# Shaping a nanobody against 4-carboxymuconolactone decarboxylase

Our target was 4-carboxymuconolactone decarboxylase from Actinomycetes.

Target sequence: MKTFSGYEMSTRAAAGREVYARNFGVDAAEVERIMTEHAGAAFTREAYEAAGGPGWQSPALTDRERSIAVISALVALNVTDGRLSTYLALARRTGIDEEGLTALMILLSAYLGQPYTSLAMEAVRRTAGLDVGSSTGSAAN

Starting nanobody, numbered sequentially along the chain: QVQLQESGGGLVQAGGSLRLSCAASGNSLSYYNTGWYRQAPGKEREFVAAINFLGGTKYADSVKGRFTISRDNAKNTVYLQMNSLKPEDTAVYYCASDDGKYWGQGTQVTVSS

Structure prediction before any mutation:
């Protein structure tokens, strides 16, 4: 049995930390420091275990499909800050263009109503041409 | 709602350094992506640097290696350390947060040759 202070990260948790590192464009040590600062060590460890599980690891979904699912959940919860922007960037990196993101927001508006989806659409437009966490960006605005 | 206030601009000789600060009030920057943009007279505003809420950074090619963006969540402030300044860095520098939803008033940086 491992204590928290002496705990070696499980293979699943290590894979989950790498999912966060990849999605946010941050090295694994910085992910751990910042997530622990935001949410504490215990919550962060459970978040790694979840991300290291089949949701992000199963070959039954692609990261493109995962990005659509996560974006939809964030929009439904009215989370439109950097958390949404990150998954918009993942969607773009996996091949969803601006027409596709617009179509997604139109689709969601039928189920969530336009006030929530218009906030998300504003985020889509603000982040167009950006690649959050990429090594370089010739952003047009 | 968040209000952004830039500071640290001024006149500096080529080769010099400045540190810009973007202090936020009204809400925490903890979950926002924050960046710096600049606009020289007669030119379009251009991207300089950004830091996402987990600390990932991105730089325009023209400043890479000379400028460093950082954040201090305890002070609710984002910084731009500008080293090896050149006359072409002369511009009004704007802080923008939440991927451009909130903007500061700007601070003038002038680099003399």
């Amino acid at each position: 049995m491992k204590t928290f202070s002496g705990y070696e990260m499980s293979t699943r948790a290590a894979a989950g930390r790498e999912v966060y590192a990849r999605n946010f464009g941050v090295d694994a040590a910085e992910v751990e420091r910042i997530m622990t600062e935001h949410a504490g060590a215990a919550f962060t460890r459970e978040a790694y275990e979840a991300a290291g599980g089949p949701g992000w690891q199963s070959p039954a979904l692609t990261d493109r499909e995962r990005s659509i699912a996560v974006i939809s959940a964030l929009v439904a919860l009215n989370v439109t800050d950097g958390r949404l922007s990150t998954y918009l960037a993942l969607a773009r990196r996996t091949g969803i263009d601006e027409e596709g993101l617009t179509a997604l927001m139109i689709l969601l508006s039928a189920y969530l109503g336009q006030p929530y989806t218009s906030l998300a659409m504003e985020a889509v437009r603000r982040t167009a041409g950006l690649d959050v966490g990429s090594s370089t960006g010739s952003a047009a605005n | 709602q968040v209000q952004l206030q830039e500071s640290g601009g001024g006149l500096v000789q080529a080769g010099g350094s400045l540190r810009l600060s973007c202090a936020a009030s009204g809400n925490s920057l903890s979950y926002y992506n924050t960046g710096w943009y600049r606009q020289a007279p007669g030119k379009e505003r251009e991207f300089v640097a950004a830091i996402n809420f987990l600390g990932g950074t991105k730089y325009a090619d023209s400043v890479k290696g000379r400028f460093t963006i950082s954040r201090d969540n305890a002070k609710n402030t984002v910084y731009l350390q500008m080293n090896s300044l050149k006359p072409e860095d002369t511009a009004v520098y704007y802080c923008a947060s939440d991927d451009g939803k909130y903007w500061g008033q700007g601070t003038q940086v002038t680099v003399s040759s």

Every structure and outcome here reflects how a prediction model saw the interface, and none was measured in a laboratory.

## 1. K101W

We began in CDR3 with K101W, and predicted engagement of the target waned. A flexible, positive lysine had become a large aromatic residue, but neither version of the nanobody could be placed reliably on the target, so we had no contacts to explain the decline. The starting design remained the parent sequence, the one we built on.

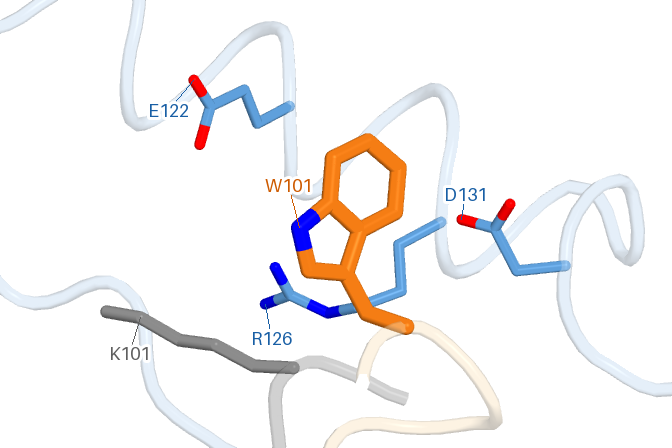
K101W with target E122, R126 and D131, in the colours used for all close-ups: old side chain gray, new one orange, target residues blue. The close-ups each come from a single predicted structure, whose polar contacts are dashed; the text counts only contacts that most of the models share.

## 2. Y31K+Y59S

Applied to the parent sequence, Y31K+Y59S was predicted to disfavor binding. This candidate gave up tyrosines in CDR1 and CDR2 for a charged side chain and a small polar one. Its placement was still uncertain, and we could not tell which substitution was responsible. Neither was kept.

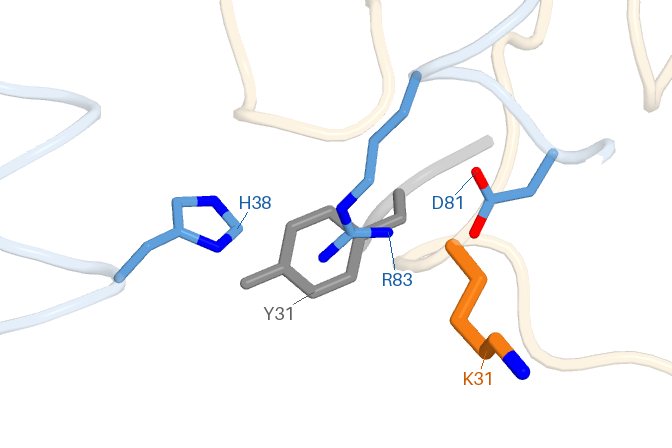
Y31K with target H38, D81 and R83.

## 3. L54M

Next came L54M, in CDR2, which brought a large gain in predicted affinity. For the first time the nanobody settled into a credible pose, with its M54 against target F24, V31, I34 and M35, a hydrophobic patch on helices.

Why would one greasy residue do so much better than another? Leucine is branched, whereas methionine is longer, unbranched and flexible, so it plausibly fitted among those side chains more easily. This candidate became the parent sequence.

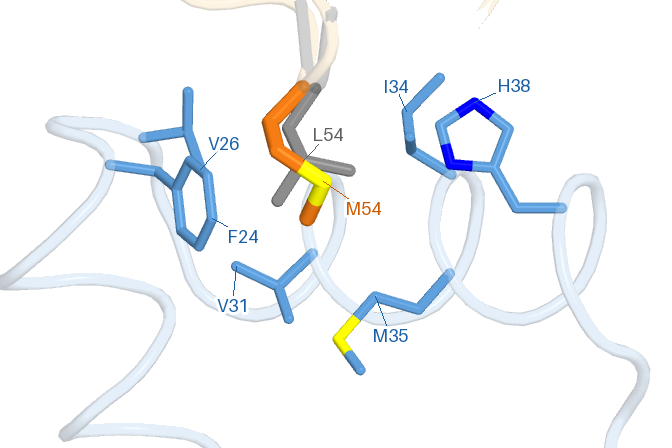
L54M with target F24, V26, V31, I34, M35 and H38.

## 4. S30Y+M54H

The S30Y+M54H candidate was modelled as a worse binder than the parent sequence. In CDR1, the backbone of S30 had hydrogen-bonded to target H38; Y30 instead leaned against H38 and bonded to the backbone of target I34. In CDR2, H54 kept target F24 and added packing and a hydrogen bond with T86, but let go of V31, I34 and M35.

The neighbors responded too. Binder Y31 gained a hydrogen bond to target H38, binder N52 lost its bond to the backbone of target F24, and binder F53 came away from target F24 and H38. New polar contacts apparently did not repay the lost packing, although we could not separate the substitutions. We kept the L54M design.

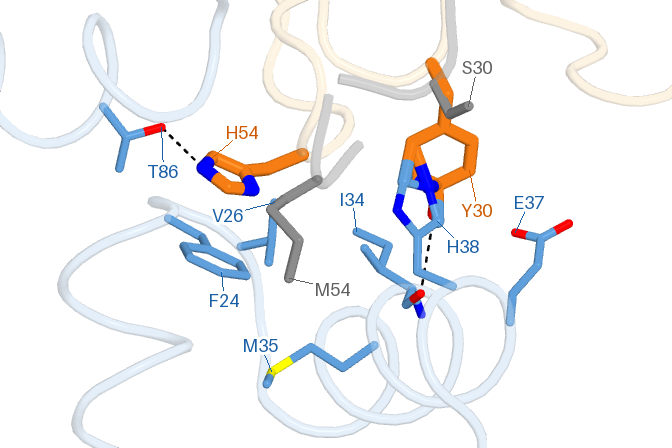
S30Y+M54H with target F24, V26, I34, M35, E37, H38 and T86.

## 5. M54Y

With M54Y, computed engagement fell sharply. Where methionine had nestled against target F24, V31, I34 and M35, we no longer had a dependable pose. Tyrosine offers plenty of nonpolar surface, but its rigid, hydroxyl-tipped ring may have been the wrong shape for this patch. Methionine stayed.

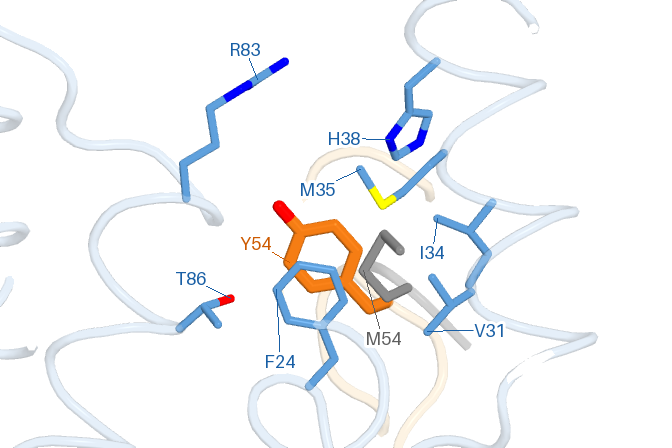
M54Y with target F24, V31, I34, M35, H38, R83 and T86.

## 6. M54D

At the same position, M54D was predicted to disfavor binding strongly. Again the nanobody could not be positioned with confidence. Aspartate is short and charged, and stripping away its water beside hydrophobic target residues would probably be costly. With leucine and tyrosine also falling short, the patch seemed to favor a side chain both nonpolar and pliable, and M54 was retained.

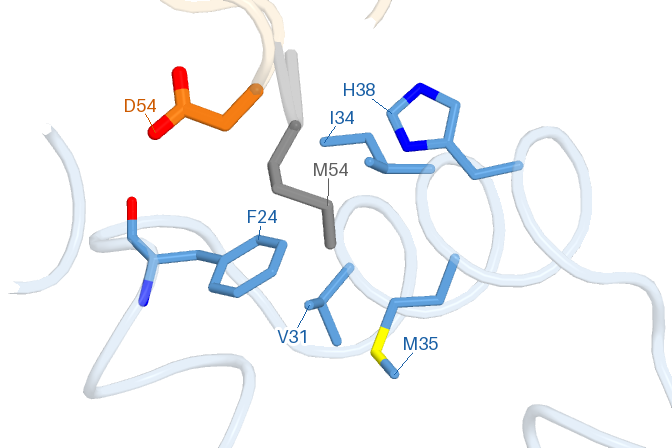
M54D with target F24, V31, I34, M35 and H38.

## 7. F53W

Next door in CDR2, F53W gave a gain in predicted affinity. Phenylalanine had rested against target F24, H38, G82 and R83. Tryptophan preserved all of that and added hydrogen bonds to target T86 and the backbone of G82.

The pose moved, and binder framework residues R45 and W103 lost contact with target A139. The trade likely paid off because tryptophan combines a broad aromatic face with a ring NH, which suits a site mixing nonpolar and polar groups. The parent sequence now carried F53W+L54M.

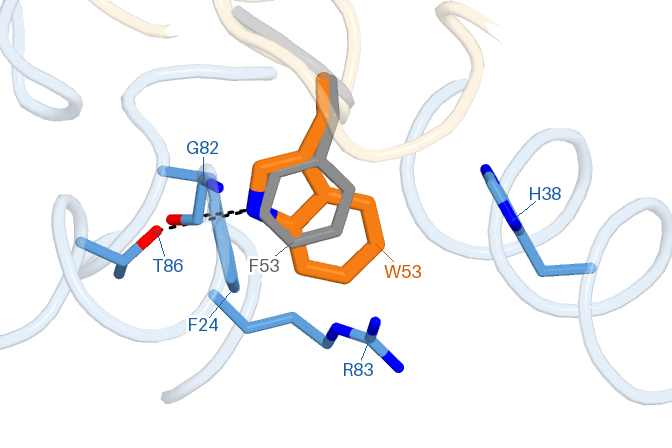
F53W with target F24, H38, G82, R83 and T86.

## 8. D99E

Back in CDR3, D99E made a worse predicted binder than the parent sequence. Aspartate had hydrogen-bonded to target S85 and packed against T127. Glutamate lay against target R126 and T127, without the bond to S85. Since the charge was the same, we could suspect geometry: an extra methylene may have carried the carboxylate past its partner. We stayed with D99.

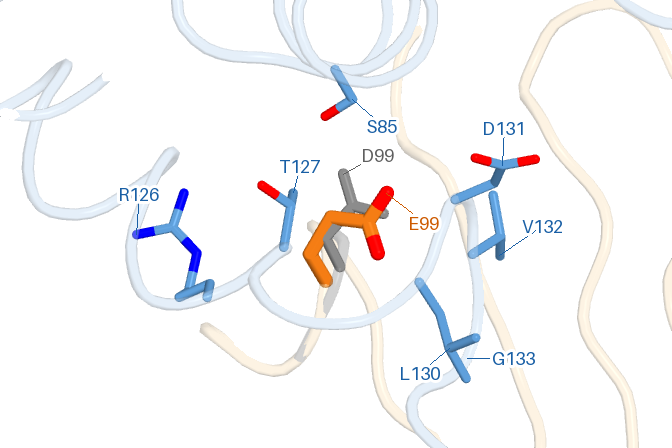
D99E with target S85, R126, T127, L130, D131, V132 and G133.

## 9. Y31S

Modelled engagement dropped steeply with Y31S, in CDR1. The backbone-to-backbone hydrogen bond with target G82 survived, but serine could not replace the tyrosine's packing against target H38, D81 and R83. The nanobody also shifted, and its M54 lost touch with target V31. That suggested the ring itself helped seat the loops, a job the backbone bond could not do alone. Y31 was kept.

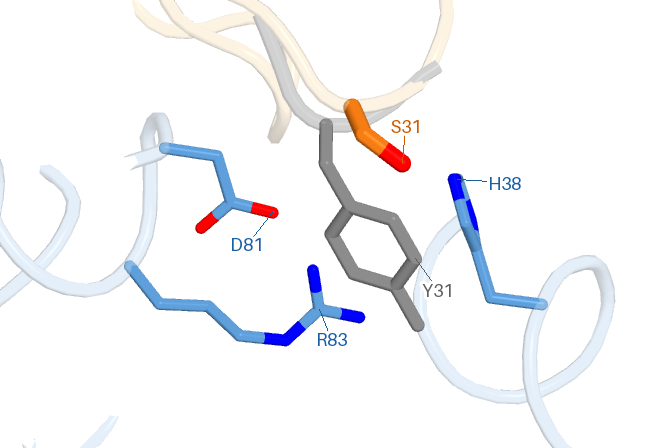
Y31S with target H38, D81 and R83.

## 10. S30H+D98Y

Introduced together, S30H+D98Y heavily disfavored binding in the prediction. In the parent sequence, S30 of CDR1 only grazed target H38, while D98 of CDR3 held target R126 through a salt bridge and a backbone hydrogen bond. The candidate had no trustworthy pose. Removing the charge opposite R126 was the obvious suspect, but the histidine could also have contributed. Both substitutions were dropped.

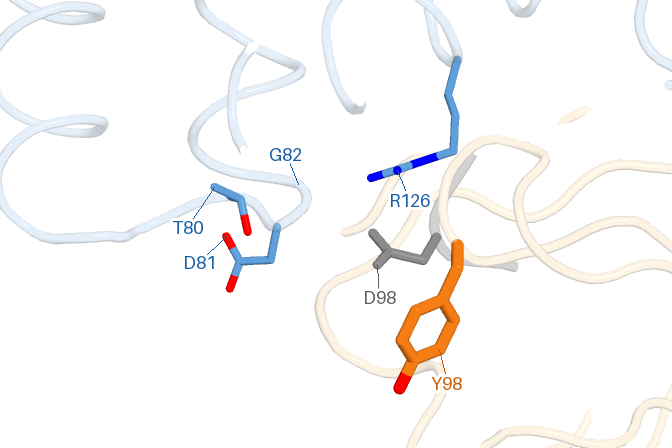
D98Y with target T80, D81, G82 and R126.

## 11. W53F+G55R

The CDR2 pair W53F+G55R produced a loss in predicted affinity. Phenylalanine still met target F24, G82 and R83, but lacked the tryptophan's contact with H38 and its hydrogen bonds to G82 and T86. Binder G55 had just brushed target V26 and E30; arginine packed against target I34 while bringing its positive charge near target R33.

We had already seen phenylalanine trail tryptophan here, so the reversal probably explained some of the loss. Charge repulsion may have added to it, though G55R was never tested alone. The parent sequence stood.

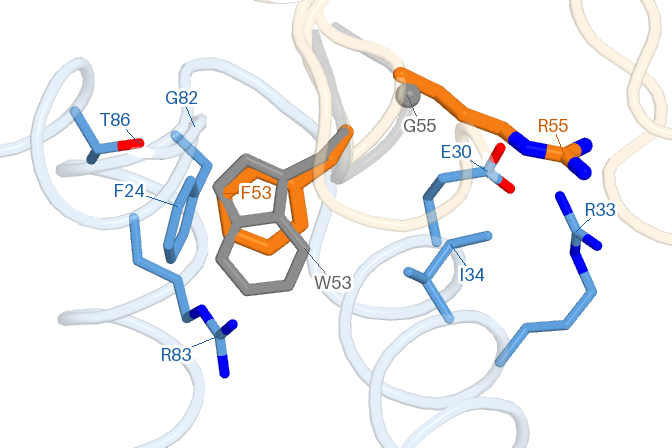
W53F+G55R with target F24, E30, R33, I34, G82, R83 and T86.

## 12. G100P

The G100P candidate was computed to be a far worse binder than the parent sequence. This CDR3 glycine had made only glancing contact with target R126, yet with proline no reliable pose emerged. So little contact could hardly explain the result. More likely, proline restricted the backbone and disturbed how the loop presented its D98 and D99. Glycine remained.

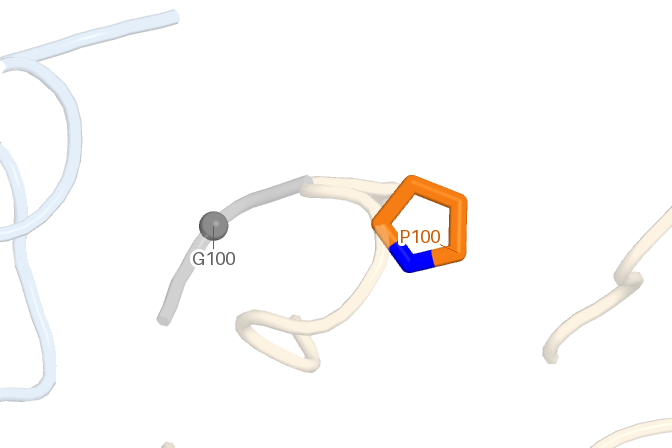
G100P laid onto the parent sequence's pose, with no target residue near enough to draw.

## 13. D98E

With D98E, also in CDR3, predicted engagement weakened. Glutamate kept the salt bridge and backbone hydrogen bond to target R126, and binder D99 even gained packing against that arginine, so the contacts did not account for the decline. The pose did move, perhaps to accommodate the longer side chain at some cost to the overall fit. We held on to aspartate.

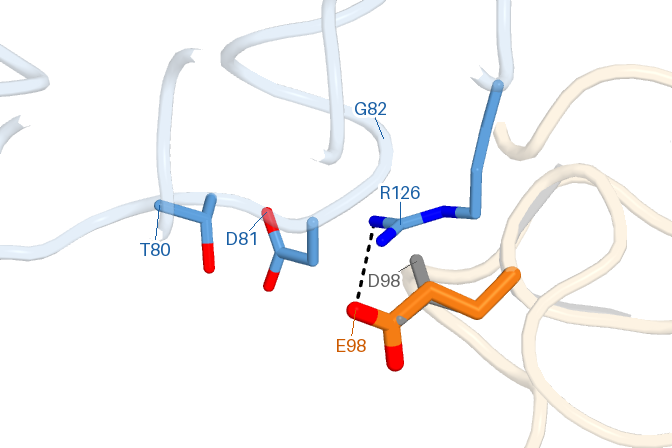
D98E with target T80, D81, G82 and R126.

## 14. N52D

Applied to the parent sequence, N52D was about neutral for predicted binding. This CDR2 asparagine had hydrogen-bonded to the backbone of target F24, which aspartate scarcely reached. As the pose adjusted, binder M54 lost target M35, while binder K101 no longer had its charge close to that of target R126. Lost contacts and eased repulsion may have roughly cancelled. The substitution was not carried forward.

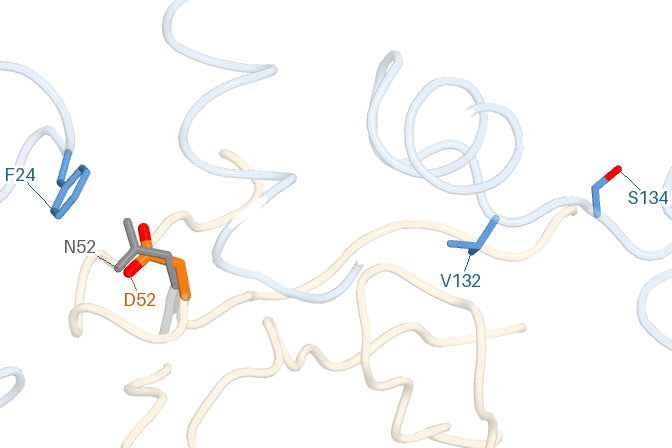
N52D with target F24, V132 and S134.

## 15. S30R+N52T

S30R+N52T delivered a gain in predicted affinity. In CDR1, arginine packed against target H38, which serine had only skimmed, presumably thanks to its longer reach. In CDR2, threonine gave up the hydrogen bond to the backbone of target F24 and made no consistent contact with the target. The pose shifted, and binder M54 lost target V31.

The new packing may have helped, or threonine may have reshaped its loop, but neither substitution was isolated. Both were carried forward.

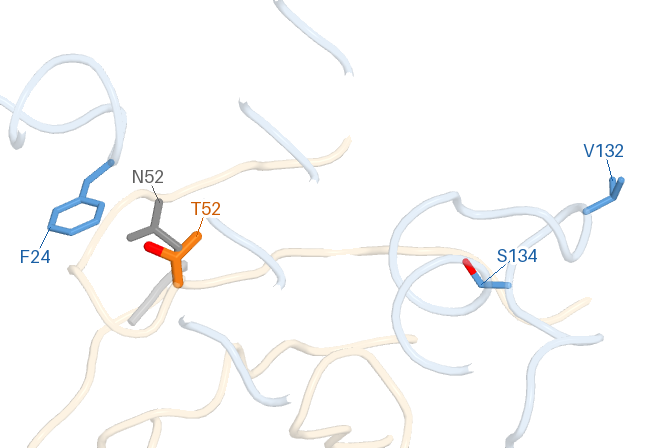
N52T with target F24, V132 and S134.

## The resulting design

The best design overall carried S30R+N52T+F53W+L54M. It was predicted to bind far better than the starting nanobody, with moderate confidence in the modelled interface.

Final sequence: QVQLQESGGGLVQAGGSLRLSCAASGNSLRYYNTGWYRQAPGKEREFVAAITWMGGTKYADSVKGRFTISRDNAKNTVYLQMNSLKPEDTAVYYCASDDGKYWGQGTQVTVSS

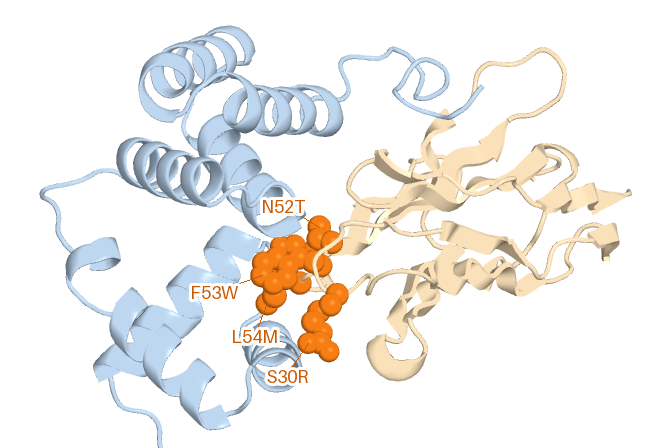
The whole final complex, with the target pale blue, the nanobody pale orange and the side chains that differ from the start as orange spheres.

## What this target wanted from a binder

So what did the predictions favor? In CDR2, they favored flexible, nonpolar methionine at position 54 against target F24, I34 and M35. Beside it, they favored tryptophan at 53, packing among target F24, H38, G82 and R83 while hydrogen-bonding to G82 and T86.

In CDR1, they favored aromatic Y31 against target D81 and R83, and R30 against target H38, at least when paired with T52. The hydrogen bond from binder N52 appeared dispensable. In CDR3, they favored short acidic side chains, D98 for target R126 and D99 for target S85, followed by glycine at 100.

The predictions argued against branched, aromatic or acidic replacements at binder position 54, shrinking 31 to serine, lengthening either aspartate, and stiffening 100 with proline. More tentatively, they cautioned against a positive charge at 55, close to target R33.